Designing a nanobody against a MerR family transcriptional regulator

The target is a MerR family transcriptional regulator from Actinomycetes, and the sequence used here may be only one domain of it. Proteins of this family typically bind DNA and switch genes on or off.

Target sequence: MTLMSVGVAAELCGVSPNALRFYERVGLLEPVRRDGAGRRLYDEETLASIRFVILMRDTGMPLRVLHEYLGLARQGERTAGRRRQILEEQRLRLRRQRTRIDDCLTAIDGKIDECPRSTTIRSSQLVTTTSTGESA

The binder is a nanobody, a single antibody domain that contacts its target mainly through three loops, CDR1, CDR2 and CDR3.

Starting design: QVQLVESGGGLVQAGGSLRLSCGASGTDEPLDLMGWYRQASGKQRELVASILERGRTEYADSVKGRFTISRDNAKNTVYLQMNSLKPEDTAVYYCKALRIVLPTVYSYWGQGTQVTVSS

The two are predicted to dock like this:
Amino acid sequence: MTLMSVGVAAELCGVSPNALRFYERVGLLEPVRRDGAGRRLYDEETLASIRFVILMRDTGMPLRVLHEYLGLARQGERTAGRRRQILEEQRLRLRRQRTRIDDCLTAIDGKIDECPRSTTIRSSQLVTTTSTGESA
Amino acid sequence: QVQLVESGGGLVQAGGSLRLSCGASGTDEPLDLMGWYRQASGKQRELVASILERGRTEYADSVKGRFTISRDNAKNTVYLQMNSLKPEDTAVYYCKALRIVLPTVYSYWGQGTQVTVSS
């Protein structure tokens, strides 16, 4: 068992110590072990849980949904069906977001094509034309 | 596969010093955490000192001021300078490393090296 302070755990996870305390306070982490001085001690299992929370939040999962998911996970295998459904709904949200990002990339590509490179430029084409992105 | 190899343990008189070394092989990337844990006979394994890739250190209260941890990221090696050794420092000292690859936390232990401090 590897026991770590909040500062070490936060640095390893790329978040602030306050974020880790918040996660515990709102129930996204199990109550964290404390030493005799009341300082929080993190182990490898807690670190993995923190990484999972961060991953799910990075997918855009709402905090309330993640809280529900984790509460279900603590109940074991009998909730596996509901947990799968939650993840499938999140996957759908991500797929919708990917489509929007692809649309944005297409728009940006079009704007890039309106800007000349550092080559000899056909001035009449750049000054007078409305750009139409040549996309593949 | 990451492998950790300790060296530098042995027998020393109280008040003496030892320097432990631990080299990591099987990876080109620096490990996120390297450190030392110890286990005395009949006791639980406890933190001695740890050091993160960027240099943040942490020490057990019982060793503060006596032990110094350092690392060489180019060699993937961690060191523990142990000064003013006491009989209660007698234990098997284990090298520990963590590697974090989202979302997985990989944990590695060395085989341990005995440190014995005679009174």

Every structure and every ranking described here is computed by a prediction model, and none has been tested in the laboratory.

In its modelled pose, the starting design sits on a loop at the target's start (Thr2 to Ser5) and on helices that carry Gly7 to Leu12 and Glu44 to Leu55. From CDR1, the binder's Leu33 packs against the target's Met4 and Leu12. From CDR2, Leu52 covers the target's Val8, Glu11 and Leu12, Arg56 forms a salt bridge with the target's Glu11, and Glu58 hydrogen-bonds to the target's Ser5. From CDR3, Lys96 pairs with the target's Glu44, Leu98 and Ile100 add greasy contacts, Val105 rests on the target's Leu47 and Ala48, and Ser107 hydrogen-bonds to Glu44. In the framework, Tyr37 touches the target's Thr2, and Asp61 forms a salt bridge with the target's Arg39.

The first design carries D32F/L52W/R54T/E58Q, one substitution in CDR1 and three in CDR2. It is predicted to bind far worse than the starting design. The model finds no placement it trusts, so no new contacts can be read. Before the change, Leu52 packed on the target's Val8, Glu11 and Leu12, Glu58 hydrogen-bonded to Ser5, and Asp32 and Arg54 only grazed the target. One possible reason is that tryptophan is too bulky for the space leucine filled, but the four changes cannot be separated.

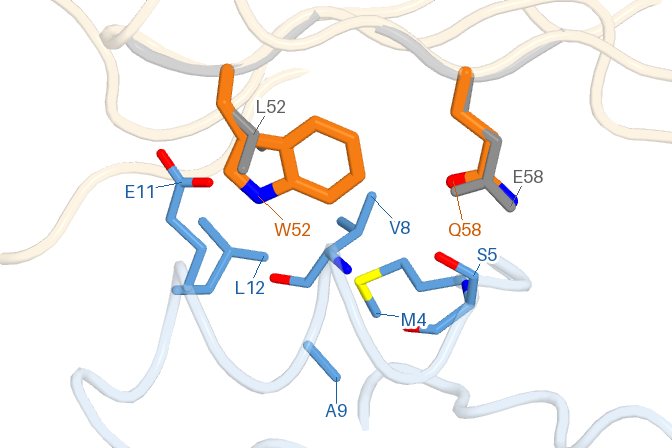
Close-up of L52W and E58Q, laid onto the earlier design's pose, with the old side chains in gray, the new ones in orange and the target's residues, including Val8, Glu11 and Leu12, in blue. These views use one predicted model apiece and draw its polar contacts as dashes; the text follows the consensus of the predictions, so the two can differ.

The next design combines L33Y in CDR1 with K96Q/L102E/V105Y in CDR3. Predicted affinity falls. Gln96 keeps its hydrogen bond to the target's Thr2 but loses the salt bridge Lys96 made with Glu44. Glu102 gains a salt bridge with the target's Arg51, where Leu102 had made only slight contact. Tyr105 trades packing on Leu47 for contact with Glu44, and Tyr33 gives up Met4, which Leu98 also loses. The new salt bridge perhaps does not repay the lost charge pairing and greasy contact.

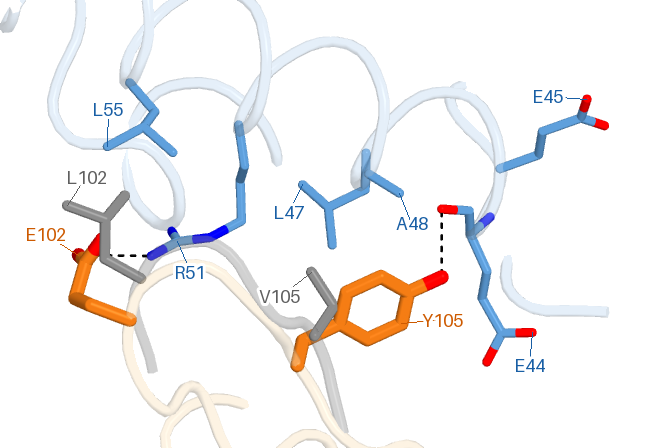
Close-up of V105Y and L102E beside the target's Glu44, Leu47, Ala48 and Arg51.

D32F returns in the following design, now with L33T in CDR1 and L102I/P103K in CDR3. This one scores far below the starting design, again without a pose the model trusts. Leu33 had packed on the target's Met4 and Leu12, while Asp32, Leu102 and Pro103 had made only slight contact. Threonine is smaller and more polar than leucine, which may weaken the greasy contact at position 33, though the result belongs to the whole set.

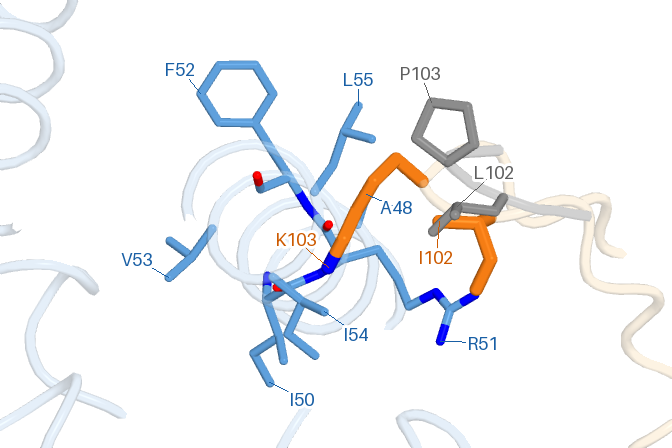
Close-up of L102I and P103K, laid onto the earlier design's pose, near the target's Ala48, Arg51 and Leu55.

Two substitutions make up the next design, D32K in CDR1 and L102W in CDR3. It is predicted to bind better than the starting design and becomes the best design so far. Trp102 now packs on the target's Cys13, Leu47 and Arg51, where Leu102 only brushed Arg51 and Leu55. Lys32 grazes Leu12 just as Asp32 did, and Leu33 loses its contact with Leu12. The larger aromatic surface of tryptophan may account for the gain, but D32K was not tested apart from it.

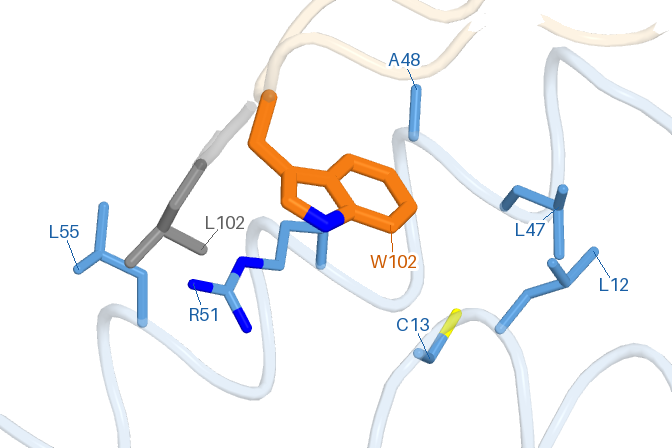
Close-up of L102W against the target's Cys13, Leu47 and Arg51.

Building on that design, the next adds R54E in CDR2 and L98V/I100V/S107T in CDR3. Predicted affinity drops sharply, and no reliable pose emerges. Until now Leu98 packed on the target's Thr2, Met4 and Glu44, Ile100 on Leu12, and Ser107 both touched and hydrogen-bonded to Glu44. Arg54 lay close to the target's Glu11, so a glutamate there may be repelled by like charge. The two valines also shorten greasy side chains, and the blame cannot be divided.

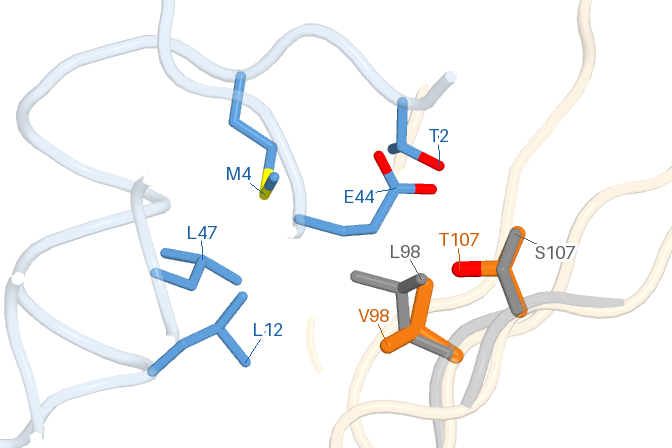
Close-up of L98V and S107T, laid onto the earlier design's pose, around the target's Thr2, Met4 and Glu44.

D28I, in CDR1, and I100V, in CDR3, come next. The pair is predicted to diminish binding strongly. Residue 28 has no steady contact with the target before or after. Val100 loses Ile100's packing on the target's Leu12 and only grazes Arg51, a change that fits valine's smaller size. Elsewhere, Trp102 lets go of the target's Cys13 and Leu47 and moves onto Ile54, and Glu58 no longer packs on Ser5.

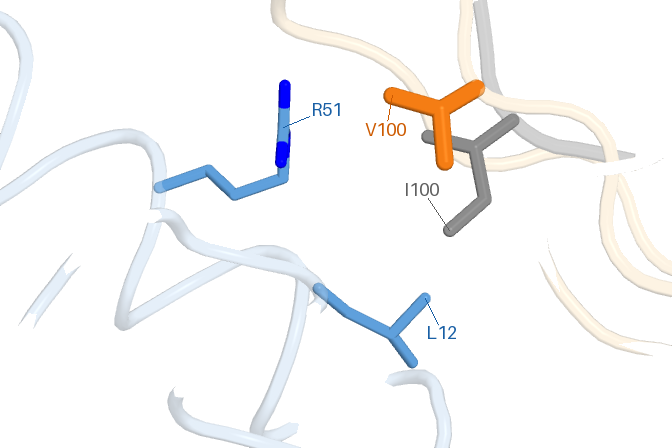
Close-up of I100V between the target's Leu12 and Arg51.

The next design, D28I/K32D/W102L/P103T, returns positions 32 and 102 to their starting residues and changes positions 28 and 103. It scores above the best design so far and replaces it. Pro103 had merely skimmed the target's Ala48, whereas Thr103 packs on Arg51, Phe52 and Leu55. Leu102 gives up tryptophan's packing, but its backbone hydrogen-bonds to Arg51. Leu33 regains Leu12, Ile100 gains Arg51 and Val105 gains Ala48. These added contacts may explain the gain, although no single substitution can claim it. Ile28 still touches nothing steadily, so its part is unclear.

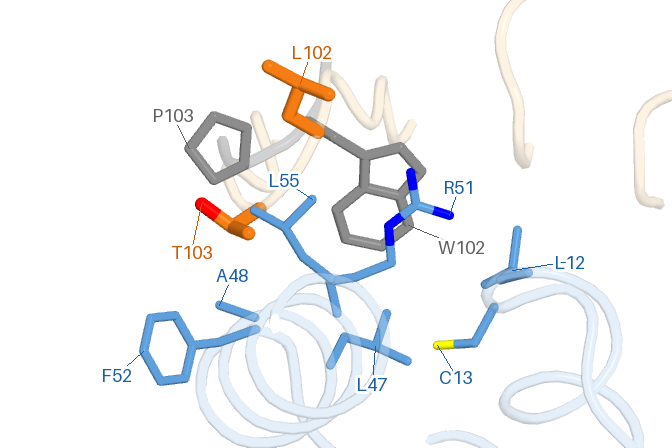
Close-up of W102L and P103T near the target's Arg51, Phe52 and Leu55.

L52I in CDR2 and L98A in CDR3 are tried together on this new best. The design is expected to bind far worse. Ile52 keeps the target's Glu11 and Leu12 but loses Val8. Ala98 makes no steady contact, where Leu98 had packed on Met4 and Glu44, and Leu33 loses both Met4 and Leu12. Alanine is probably too small to fill leucine's place.

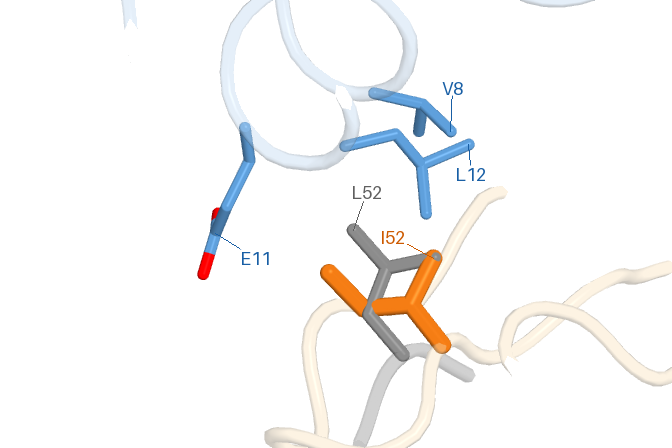
Close-up of L52I beside the target's Val8, Glu11 and Leu12.

In the next design, S50G in CDR2 joins L98F in CDR3. Predicted affinity again falls a long way. Phe98 actually touches more of the target than Leu98 did, adding Thr2 and Leu47 to Met4 and Glu44. Gly50 loses a slight contact with Val8, and Leu33 loses Met4. The contacts alone do not explain so large a drop, though the bulkier ring may disturb its neighbors.

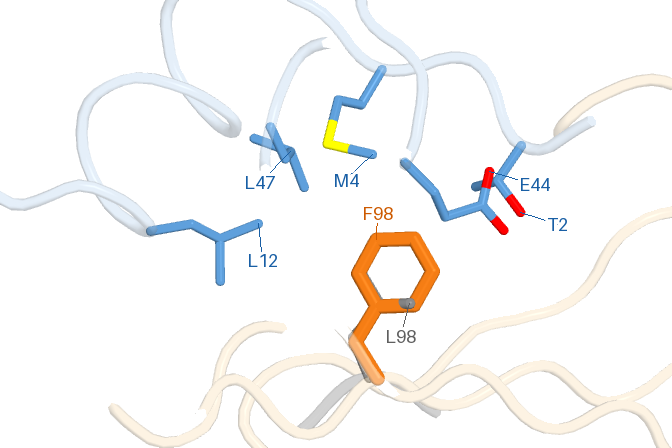
Close-up of L98F among the target's Thr2, Met4, Glu44 and Leu47.

I100F and L102F place two aromatic rings in CDR3. The design scores far below the best so far. Phe100 keeps the target's Leu12 and Arg51 and adds Leu47, and the backbone of residue 102 still hydrogen-bonds to Arg51. What disappears lies nearby: Leu33 no longer packs on Met4, nor Thr103 on Arg51. The larger rings may crowd a surface that the smaller side chains fit.

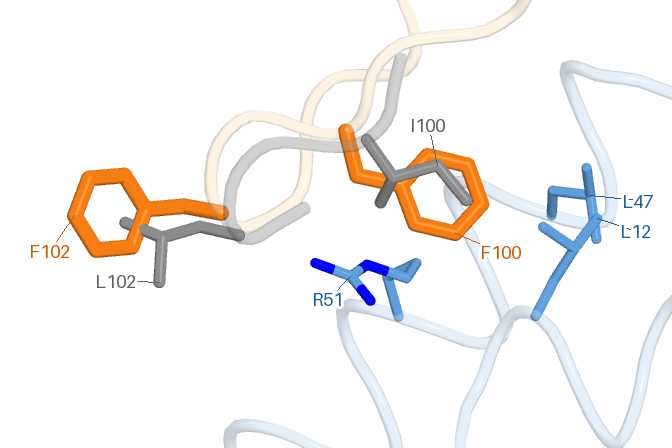
Close-up of I100F and L102F around the target's Leu12, Leu47 and Arg51.

S50G and L98F appear again, this time with D32S in CDR1 and K96R in CDR3. Binding is predicted to be much weaker. Arg96 preserves the salt bridge with the target's Glu44 and adds a hydrogen bond to Thr2, while Phe98 gains Thr2. Ser32 grazes Leu12 as before, Gly50 loses its slight touch on Val8, and Arg56 no longer packs there. Keeping the positive charge at position 96 is evidently not enough in this company, and the contacts offer no clear cause.

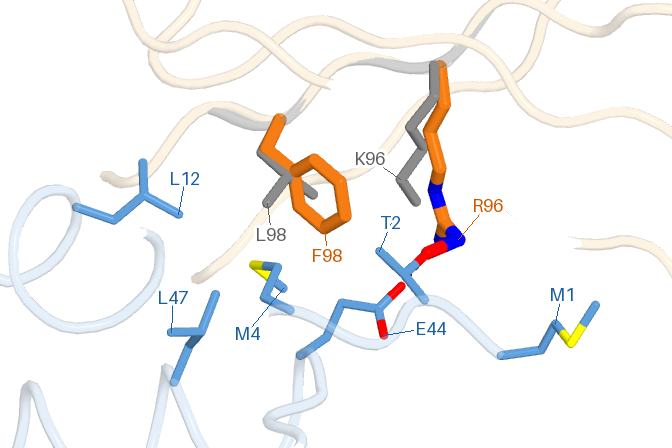
Close-up of L98F and K96R by the target's Thr2, Met4 and Glu44.

The next design brings together L33W in CDR1, L52I/R56S in CDR2 and K96E in CDR3. It is predicted to bind far worse than the best design so far. Glu96 sits near the target's Glu44, so like charges probably repel where Lys96 had formed a salt bridge. Ser56 retains only a hydrogen bond to Glu11, and Ile52 loses Val8. Trp33 gains Thr2, but Tyr37 loses it, and Leu98 loses Met4.

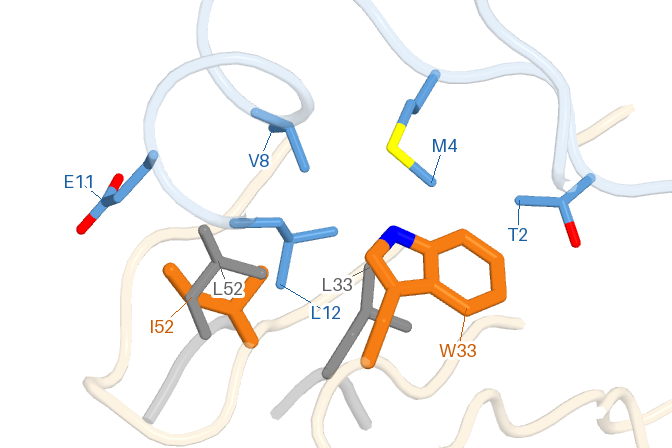
Close-up of L33W and L52I near the target's Met4, Val8, Glu11 and Leu12.

D32I, S50I, K96T and S107H are combined next. The design is predicted to bind worse, though the fall is not among the largest. His107 gathers contacts with the target's Met1, Thr2 and Glu44, and Ile32 and Ile50 pack on Leu12 and Val8. Against this, uncharged Thr96 cannot form Lys96's salt bridge with Glu44, Arg56 loses its own with Glu11, Ile100 loses Leu12, and Leu33 loses Met4. The lost charge pairing may outweigh the added contact.

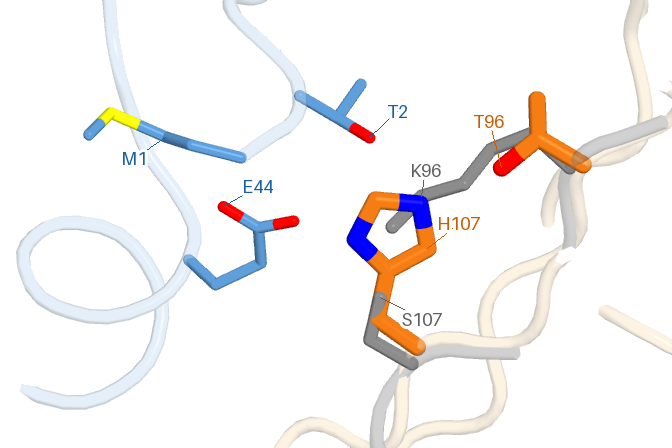
Close-up of S107H and K96T around the target's Met1, Thr2 and Glu44.

Another four-part design holds L52H/E58M in CDR2 and K96M/I100V in CDR3. Its predicted affinity is far lower. His52 gains a hydrogen bond to the target's Glu11 but loses Val8. Met58 packs on Met4 and Ser5 yet gives up Glu58's hydrogen bond to Ser5. Met96 still touches Thr2 without the salt bridge to Glu44, Val100 loses Leu12, and Ser107 loses its hydrogen bond to Glu44. Methionine's lack of charge at position 96 may contribute, but nothing isolates it.

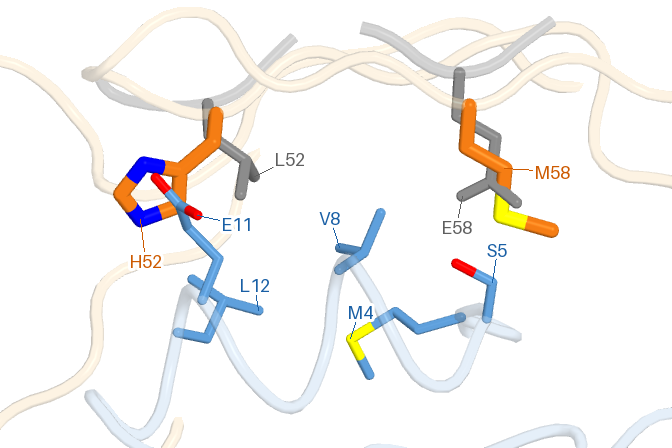
Close-up of E58M and L52H beside the target's Ser5, Val8 and Glu11.

R56S in CDR2 and L102G in CDR3 form the next pair. It is predicted to bind about as well as the best design so far, which stays in place. Ser56 loses Arg56's salt bridge with the target's Glu11 and its packing on Gly7 and Val8, but hydrogen-bonds to Glu11. Gly102 keeps the backbone hydrogen bond to Arg51, which presumably does not depend on a side chain. Leu52 loses Val8, while Tyr37 gains a hydrogen bond to the backbone of Leu3.

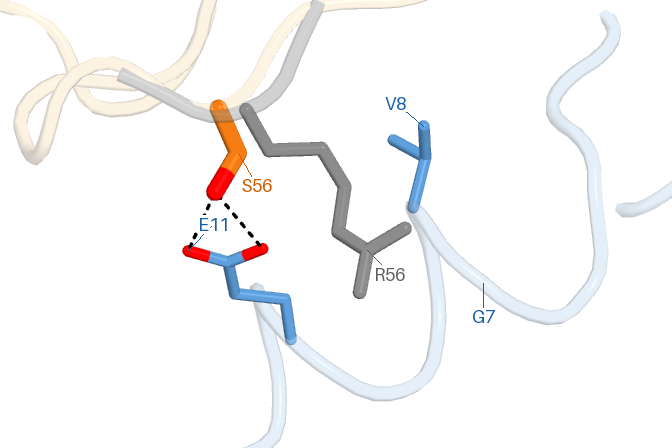
Close-up of R56S near the target's Gly7, Val8 and Glu11.

The next design has R56Y in CDR2 and I100F/L102N/V105S in CDR3. It is predicted to bind far worse. Tyr56 packs on the same target residues as Arg56, without the salt bridge to Glu11. Phe100 adds Leu47, and Asn102 keeps the backbone hydrogen bond to Arg51. Ser105, however, barely meets Glu44, where Val105 had packed on Glu44, Leu47 and Ala48. Serine is smaller and more polar, which may suit that greasy patch poorly. Thr103 also loses Arg51.

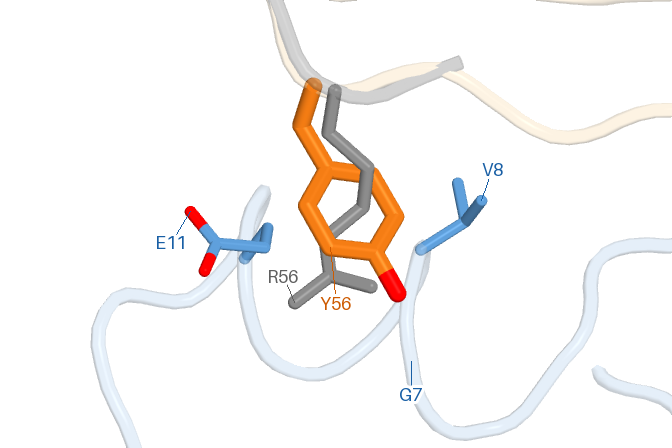
Close-up of R56Y over the target's Gly7, Val8 and Glu11.

The best design overall is therefore the one that differs from the start by D28I and P103T. It is predicted to bind far better than the starting design, with moderate confidence in its interface.

Final design: QVQLVESGGGLVQAGGSLRLSCGASGTIEPLDLMGWYRQASGKQRELVASILERGRTEYADSVKGRFTISRDNAKNTVYLQMNSLKPEDTAVYYCKALRIVLTTVYSYWGQGTQVTVSS

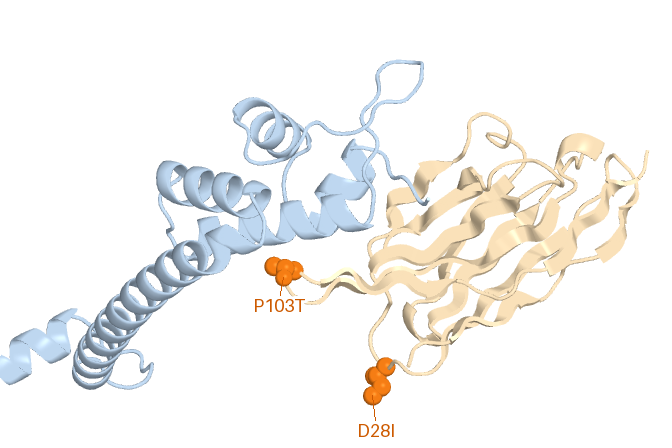
The whole final complex, with the target in pale blue, the binder in pale orange and the side chains that differ from the start as orange spheres.

What this target appears to want is a greasy core framed by charge and polar contacts. The predictions favor leucine at positions 33, 52 and 98, facing the target's Met4, Val8 and Leu12, and isoleucine at 100, against Leu12 and Arg51. Every replacement tried there, whatever its size, shape or polarity, came in a design that scored lower, always alongside other changes. Valine at 105 is predicted to suit Leu47 and Ala48 better than the tyrosine or serine tried, with the same caution.

Around that core, the predictions favor lysine at 96, opposite the target's Glu44. Neutral or negative replacements lost the salt bridge, and arginine kept it without rescuing its design. Glutamate at 58 and serine at 107, which hydrogen-bond to Ser5 and Glu44, are also best left alone on this evidence. Position 56 looks more forgiving, since serine, still bonded to Glu11, was tolerated alongside L102G. At 102 the backbone bond to Arg51 seems to matter more than the side chain, and threonine at 103 adds useful packing beside it. The role of isoleucine at 28 remains open. On these predictions, the main things to avoid are negative charge facing Glu11 or Glu44, cutting back the greasy side chains, and counting on a bigger ring to raise predicted affinity just because it makes more contacts.